Designing a nanobody against a sigma-70 region 2 domain

The target is an RNA polymerase sigma-70 region 2 domain-containing protein from Rossellomorea, possibly just one domain of it. The site is a helical surface that mixes hydrophobic side chains with polar and charged ones.

Target sequence: MIFADMESIMRKIYKYCLSLTKSACQAEDLVQETMLKAYNVKSCEPGRILTISFLYTTAKNLFIDEKRRRVTGSVLKCKLLISQRKG

Starting nanobody: QVQLVESGGGLVQAGGSLRLSCAASGFTFSTISLYWYRQAPGKEREWVAAIFYRGGPPEYADSVKGRFTISRDNAKNTVYLQMNSLKPEDTAVYYCYVFRSISYWGQGTQVTVSA

The predicted pose of the binder on its target:
């Protein structure tokens, strides 16, 4: 089982993503991308234990990668959300 | 105002099929990813499938790959879990789950697969 205390884990990851992105919209997206990556890793490595530390590292790396894409003109994940206020 | 409501559970013989629904209200539905979880008696809740807001392939637990299909209908604000080739070990309460800034769980729907 990936996470027995899903609510606590998701809240912690959201707070961390909010500290990185400074945007509620982007933080919510980053949480969803982080969890997508985590489930994909678990699916490929069934004996893998997904820790909170792994999730923090995953979120940080995804955030850094997204910043690089935005700087280099890559497709922006939040483009559909540009009309929303930062929040 | 925010609700997740599962439906479609029931009793079915092994080898049979069921389709679960999760109606999500109070969200901007196109912006949410949705997860199916299940909990068998005496066991911890386990992930079953995920469908993501930005599209792309859904993800499945190994125990259900090839048998279960998750899909979404944005016009109806509903996510479906089509469960085929059901086995007794699929017996559980099935929950839908959404996270935005906080967690949202449905109340669950019972699926019972008899041998």

Every structure here is computed, and every binding outcome is inferred from those models without any measurement. Residues are numbered sequentially along each chain, not by an antibody scheme. Each round makes replacements in the nanobody and compares the result with the incumbent, the best design so far.

1. What does Tyr53Phe do in CDR2? It is predicted to improve binding and becomes the incumbent. Without its hydroxyl, the ring keeps packing on the target's Gln32 and trades Asp29 for Glu33, while the binder's Ser101 gains contact with target Glu28. The tyrosine made no hydrogen bond to the target, so a plain ring probably suffices.

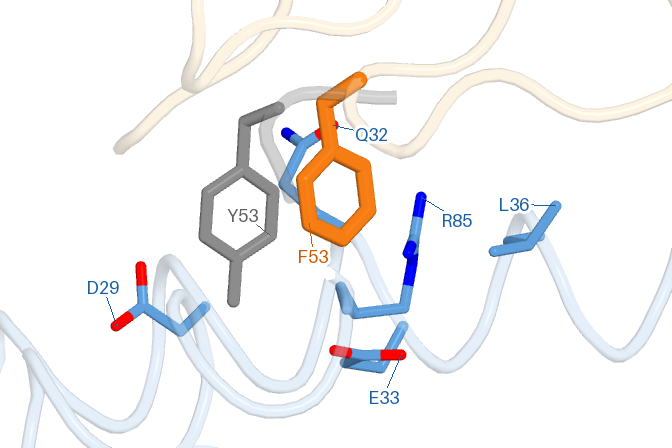
Tyr53Phe near target Asp29, Gln32, Glu33 and Leu36, with the old side chain gray, the new one orange and target residues blue. Only one of the repeated predictions is pictured each time, with dashes for its possible hydrogen bonds; the description keeps to bonds found in a majority of the models.

2. How does Ser101Gly fare in CDR3? This variant is predicted to bind far more weakly and is dropped. Serine rested against the target's Tyr14 and Glu28; glycine hardly reaches either, and the nanobody shifts position. The lost side chain may matter in this particular background.

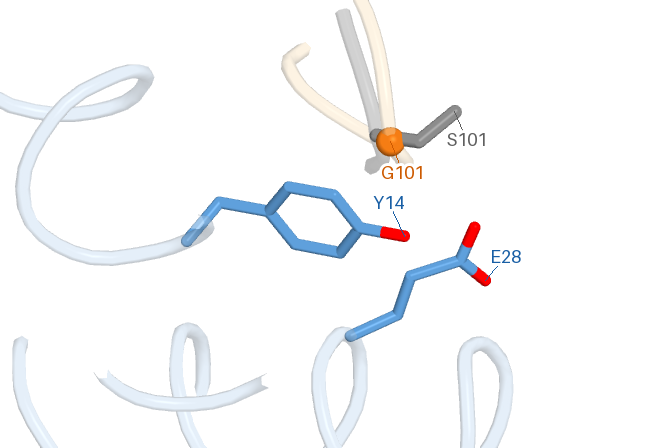
Ser101Gly beside target Tyr14 and Glu28.

3. What about Ile32Thr with Ser33Thr in CDR1? The pair is predicted to be beneficial and is carried forward. Thr32 packs on the target's Gln32, which isoleucine only grazed, and Thr33 keeps the backbone hydrogen bond to it but loses serine's other one. The binder's Tyr35 exchanges target Tyr39 for Phe3. Neither threonine can be credited separately.

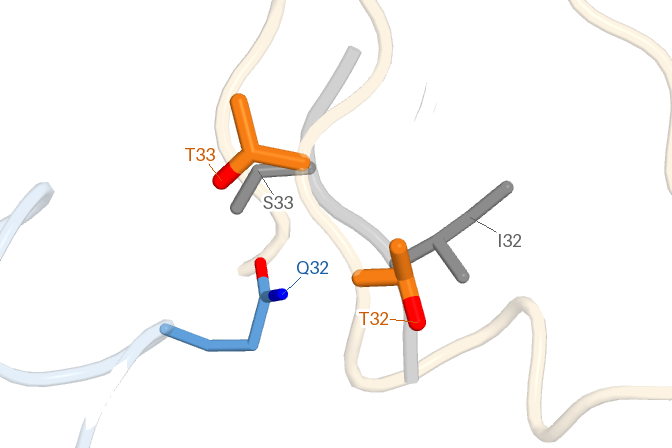
Ile32Thr and Ser33Thr around target Gln32.

4. What follows from Thr31Arg in CDR1 with Arg54Lys and Pro57Ile in CDR2? The set is predicted to be neutral, so the incumbent stays. Arg31 gains a salt bridge to the target's Asp29, while Lys54 lies against Leu36 but lacks arginine's bridge to Glu33. Gain and loss may cancel. Position 57 makes no lasting contact either way.

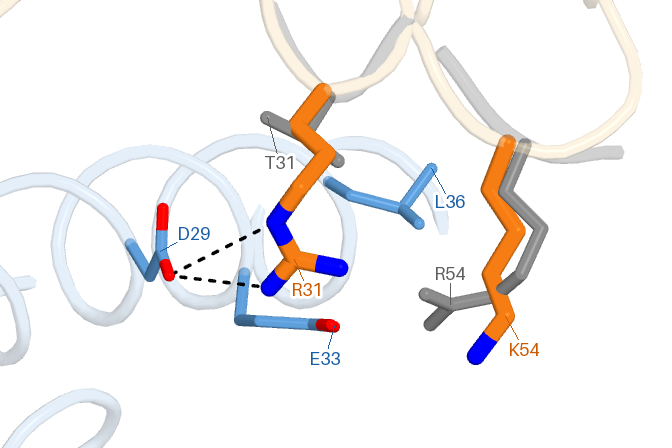
Thr31Arg and Arg54Lys with target Asp29, Glu33 and Leu36.

5. Suppose Tyr35Trp in CDR1 joins Arg54Lys and, in CDR3, Arg100Tyr? Together they are predicted to impair binding severely and are discarded. The bulkier Trp35 keeps the target's Met6, leaves Phe3 and reaches Met35 and Tyr39, and the binder sits differently. Lys54 does bridge to Glu33 this time, but uncharged Tyr100 loses the salt bridges to Glu28 and Asp29. Both added bulk and lost charge could contribute.

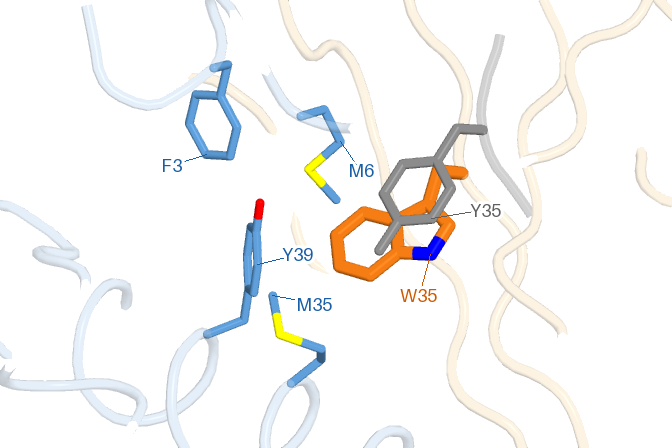
Tyr35Trp among target Phe3, Met6, Met35 and Tyr39.

6. What happens with Arg100His alone? The variant is predicted to bind more weakly and is not kept. Histidine still lies against the target's Glu28 but forms neither salt bridge. Being shorter and mostly uncharged, it probably cannot serve this acidic patch as arginine does, which also fits the tyrosine result.

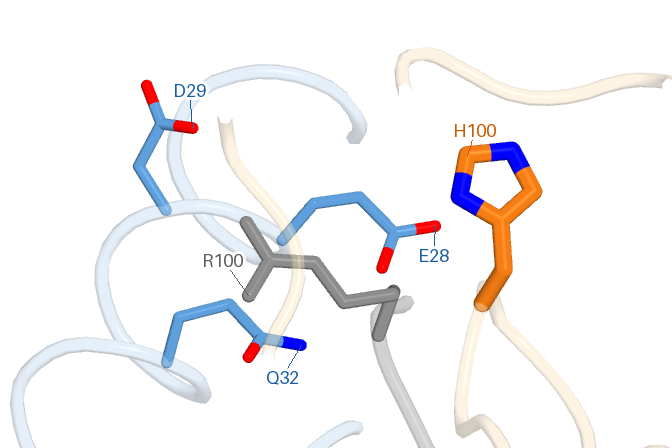
Arg100His near target Glu28, Asp29 and Gln32.

7. And Pro57Ile by itself? It is predicted to be neutral, leaving the incumbent in place. Proline has no stable contact and isoleucine only brushes the target's Asn40, suggesting that this position lies at the rim of the interface.

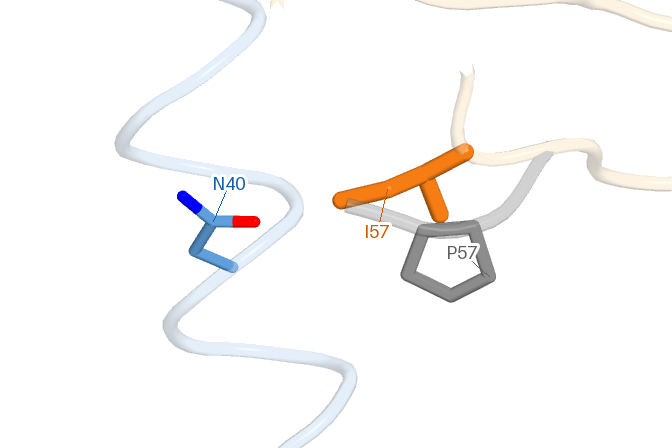
Pro57Ile beside target Asn40.

8. What if Pro57Ile comes with Pro58Thr and Ser101Gly? The combination is predicted to bind more tightly and becomes the incumbent. Ile57 skims the target's Leu36 and Asn40, Thr58 makes no steady contact, and Gly101 again gives up packing on Tyr14 and Glu28. Elsewhere, the binder's Phe52 gains target Met35 and its Arg100 gains Gln32. Removing the prolines may let CDR2 settle differently, but the contacts do not explain why glycine, so costly in round 2, is now accommodated.

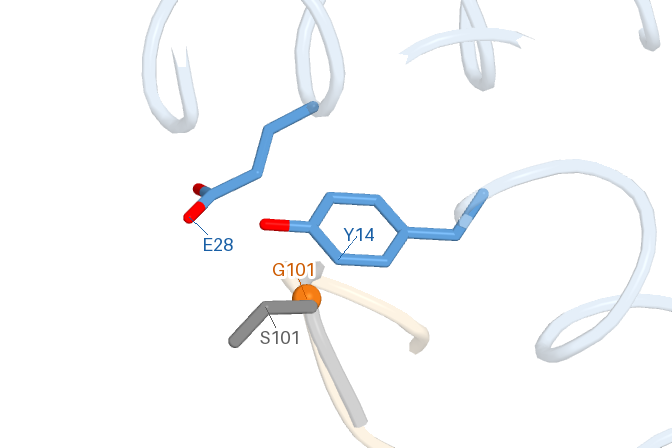
Ser101Gly with target Tyr14 and Glu28.

9. How do Tyr35Lys, Gly101Pro and Ser103Ala fare together? They are predicted to be strongly deleterious and are dropped. No reliable complex emerges, so the new contacts are unknown. Lysine brings charge where tyrosine covered the target's hydrophobic Phe3 and Met6, proline constrains CDR3, and alanine removes a hydroxyl near Glu7. Any of these might contribute.

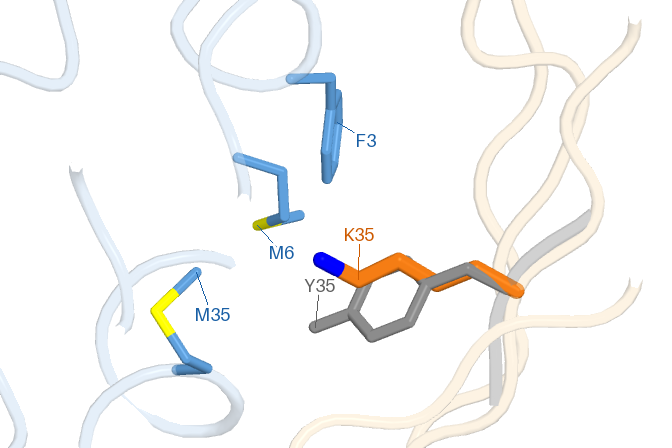
Tyr35Lys, laid onto the incumbent's pose, near target Phe3, Met6 and Met35.

10. What comes of Phe52His with Phe53His in CDR2? This pair is predicted to impair binding greatly and is rejected. His52 keeps the target's Leu36 and Tyr39 but loses Met35, while His53 retains its neighbours and adds a hydrogen bond to Glu33. The binder's Tyr35 and Tyr37 also let go of target Phe3. Polar rings seem a poor match for the greasy surface around Leu36, even with the new bond.

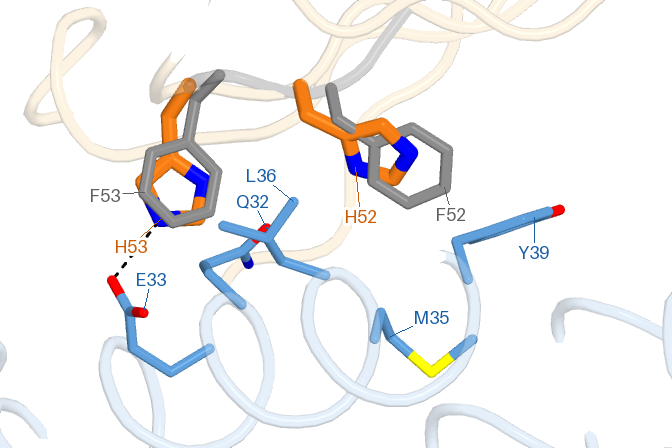
Phe52His and Phe53His against target Gln32, Glu33, Met35, Leu36 and Tyr39.

11. What does Phe99Leu do in CDR3? The variant is predicted to bind much more weakly, and phenylalanine stays. Its ring packed among the target's Met10, Arg11, Tyr14 and Val31, with a backbone hydrogen bond to Gln32. Leucine keeps only Met10, and the nanobody moves. Hydrophobicity alone seems insufficient; the pocket probably needs a large, flat ring.

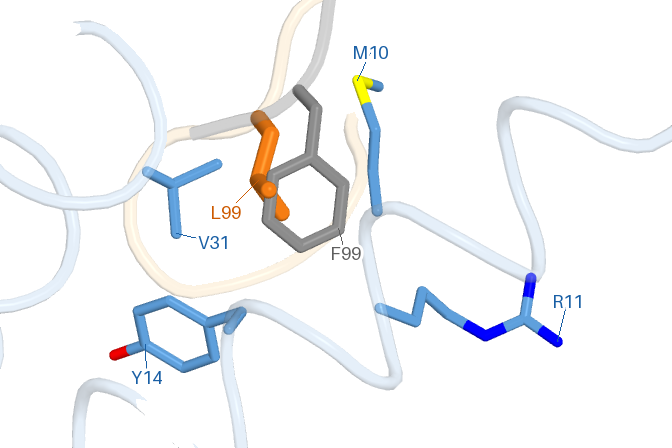
Phe99Leu among target Met10, Arg11, Tyr14 and Val31.

12. What about Glu59Phe in CDR2 with Phe99Val? The pair is predicted to be highly deleterious and is set aside. Glu59 lay against the target's Tyr39, but the variant has no trustworthy placement to compare. Valine is smaller even than leucine, so an underfilled pocket is a likely cause, though Phe59 is not tested separately.

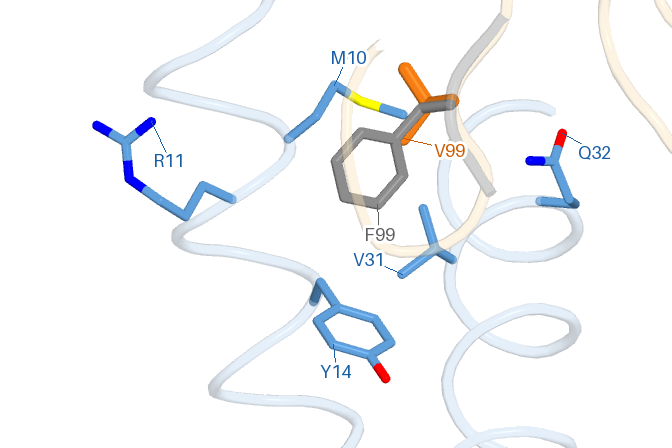
Phe99Val, laid onto the incumbent's pose, with target Met10, Arg11, Tyr14, Val31 and Gln32.

13. How does Thr31Phe fare in CDR1? It is predicted to leave binding about the same and is not adopted. Threonine only grazed the target's Gln32, whereas the ring spreads over Asp29, Gln32, Glu33 and Lys77, and the binder's Arg100 loses its contact with Gln32. Covering polar side chains with a hydrophobic ring may bring little net reward.

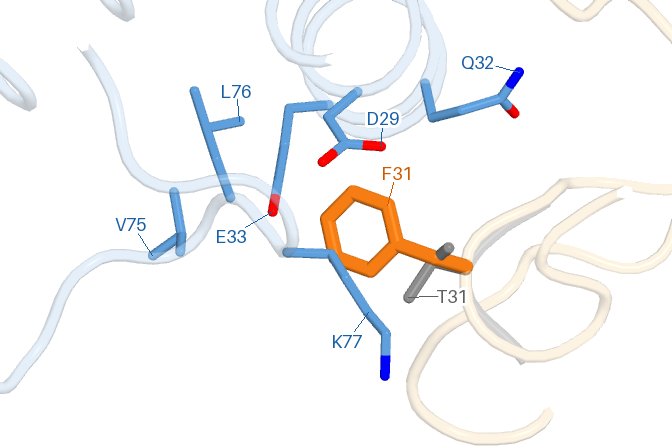
Thr31Phe near target Asp29, Gln32, Glu33 and Lys77.

14. Suppose Phe52Ile accompanies Phe99Val? The design is predicted to bind far more weakly and is dropped, again without a dependable model of the complex. It removes both the ring on the target's Met35, Leu36 and Tyr39 and the ring in the Met10 pocket. The shared valine points to position 99, leaving the effect of Ile52 unresolved.

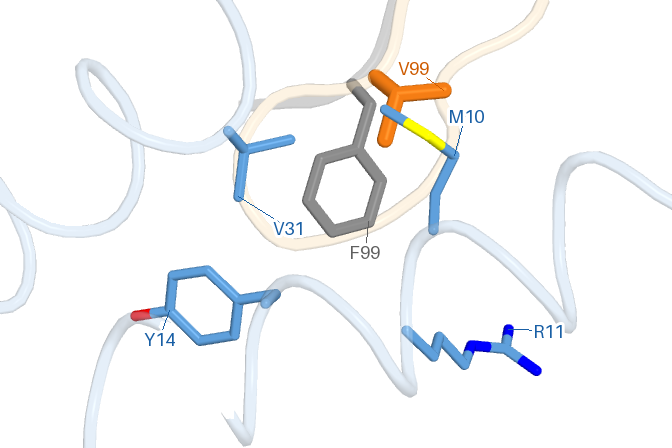
Phe99Val with target Met10, Arg11, Tyr14 and Val31.

15. What follows from Ile57Thr with Tyr97Phe in CDR3? These replacements are predicted to impair binding, so the incumbent stands. Thr57 packs on the target's Leu36, and the ring at 97 moves from Met6 to Glu7 and Met10. The binder's Tyr35 and Tyr37 lose their hold on target Phe3. The missing hydroxyl may help position this face, but its effect is not isolated.

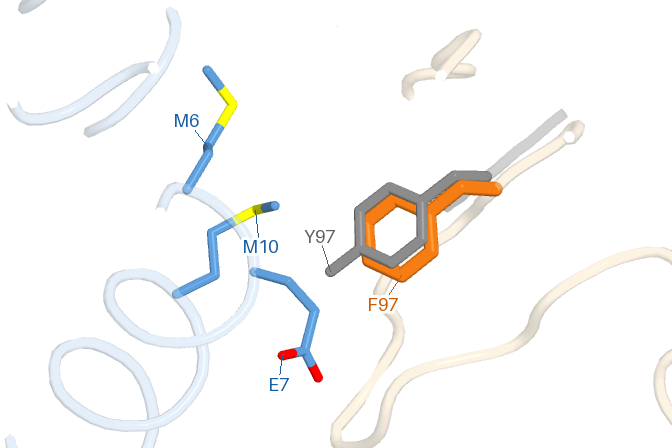
Tyr97Phe beside target Met6, Glu7 and Met10.

16. What do Gly101Asn and Ser103Asn do in CDR3? They are predicted to be neutral and are not kept. Asn101 packs on the target's Tyr14 and Glu28, and Asn103 adds a hydrogen bond to the backbone of Glu7. Meanwhile the binder's Phe52 loses target Met35 and its Arg100 loses Gln32, perhaps offsetting those gains.

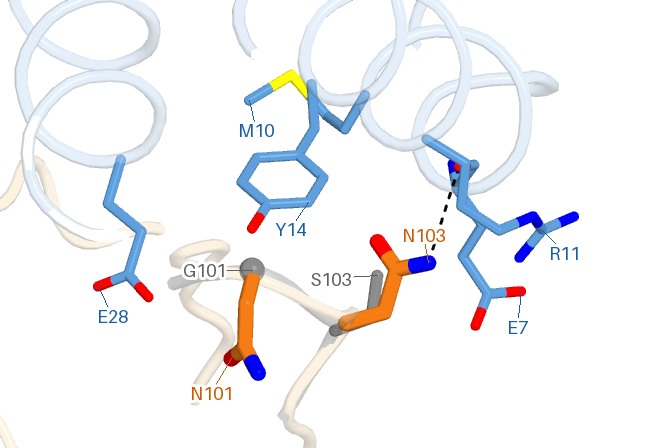
Gly101Asn and Ser103Asn near target Glu7, Tyr14 and Glu28.

The best design is the one from round 8, carrying Ile32Thr, Ser33Thr, Tyr53Phe, Pro57Ile, Pro58Thr and Ser101Gly. It is predicted to bind far more tightly than the starting nanobody, and its interface is modelled with confidence.

Final nanobody: QVQLVESGGGLVQAGGSLRLSCAASGFTFSTTTLYWYRQAPGKEREWVAAIFFRGGITEYADSVKGRFTISRDNAKNTVYLQMNSLKPEDTAVYYCYVFRGISYWGQGTQVTVSA

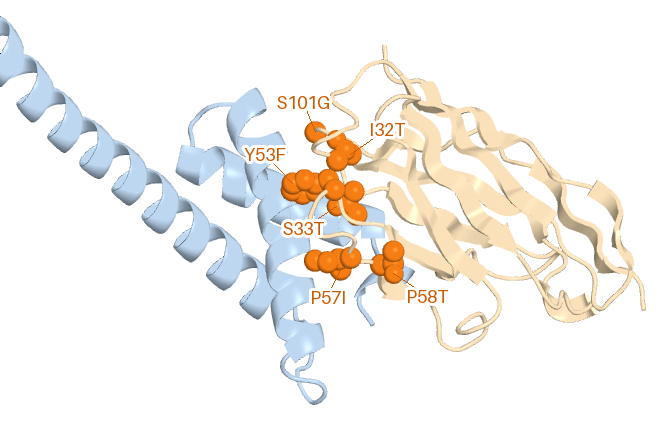
The final complex, with the target pale blue, the binder pale orange and side chains that differ from the start shown as orange spheres.

The predictions favor a binder that lays aromatic rings on the target's hydrophobic patches. Phe99 fills the pocket of Met10, Arg11, Tyr14 and Val31, while Phe52 and Phe53 flank Leu36. The binder's Tyr35, Tyr37, Trp47 and Tyr97 surround target Phe3 and Met6, although no round isolates their roles.

Around these rings, the models favor Arg100 against the target's Glu28 and Asp29, and threonines at binder positions 32 and 33 beside target Gln32. The best design also keeps Arg54 against target Glu33, and Arg45 and Trp105 against Glu7. Binder positions 31 and 57 appear tolerant, while the response at 101 depends on the rest of the sequence.

The predictions argue against smaller aliphatic side chains at 99, paired histidines at 52 and 53, and giving up the positive charge at 100. Extra contacts at the polar rim do not by themselves improve predicted binding.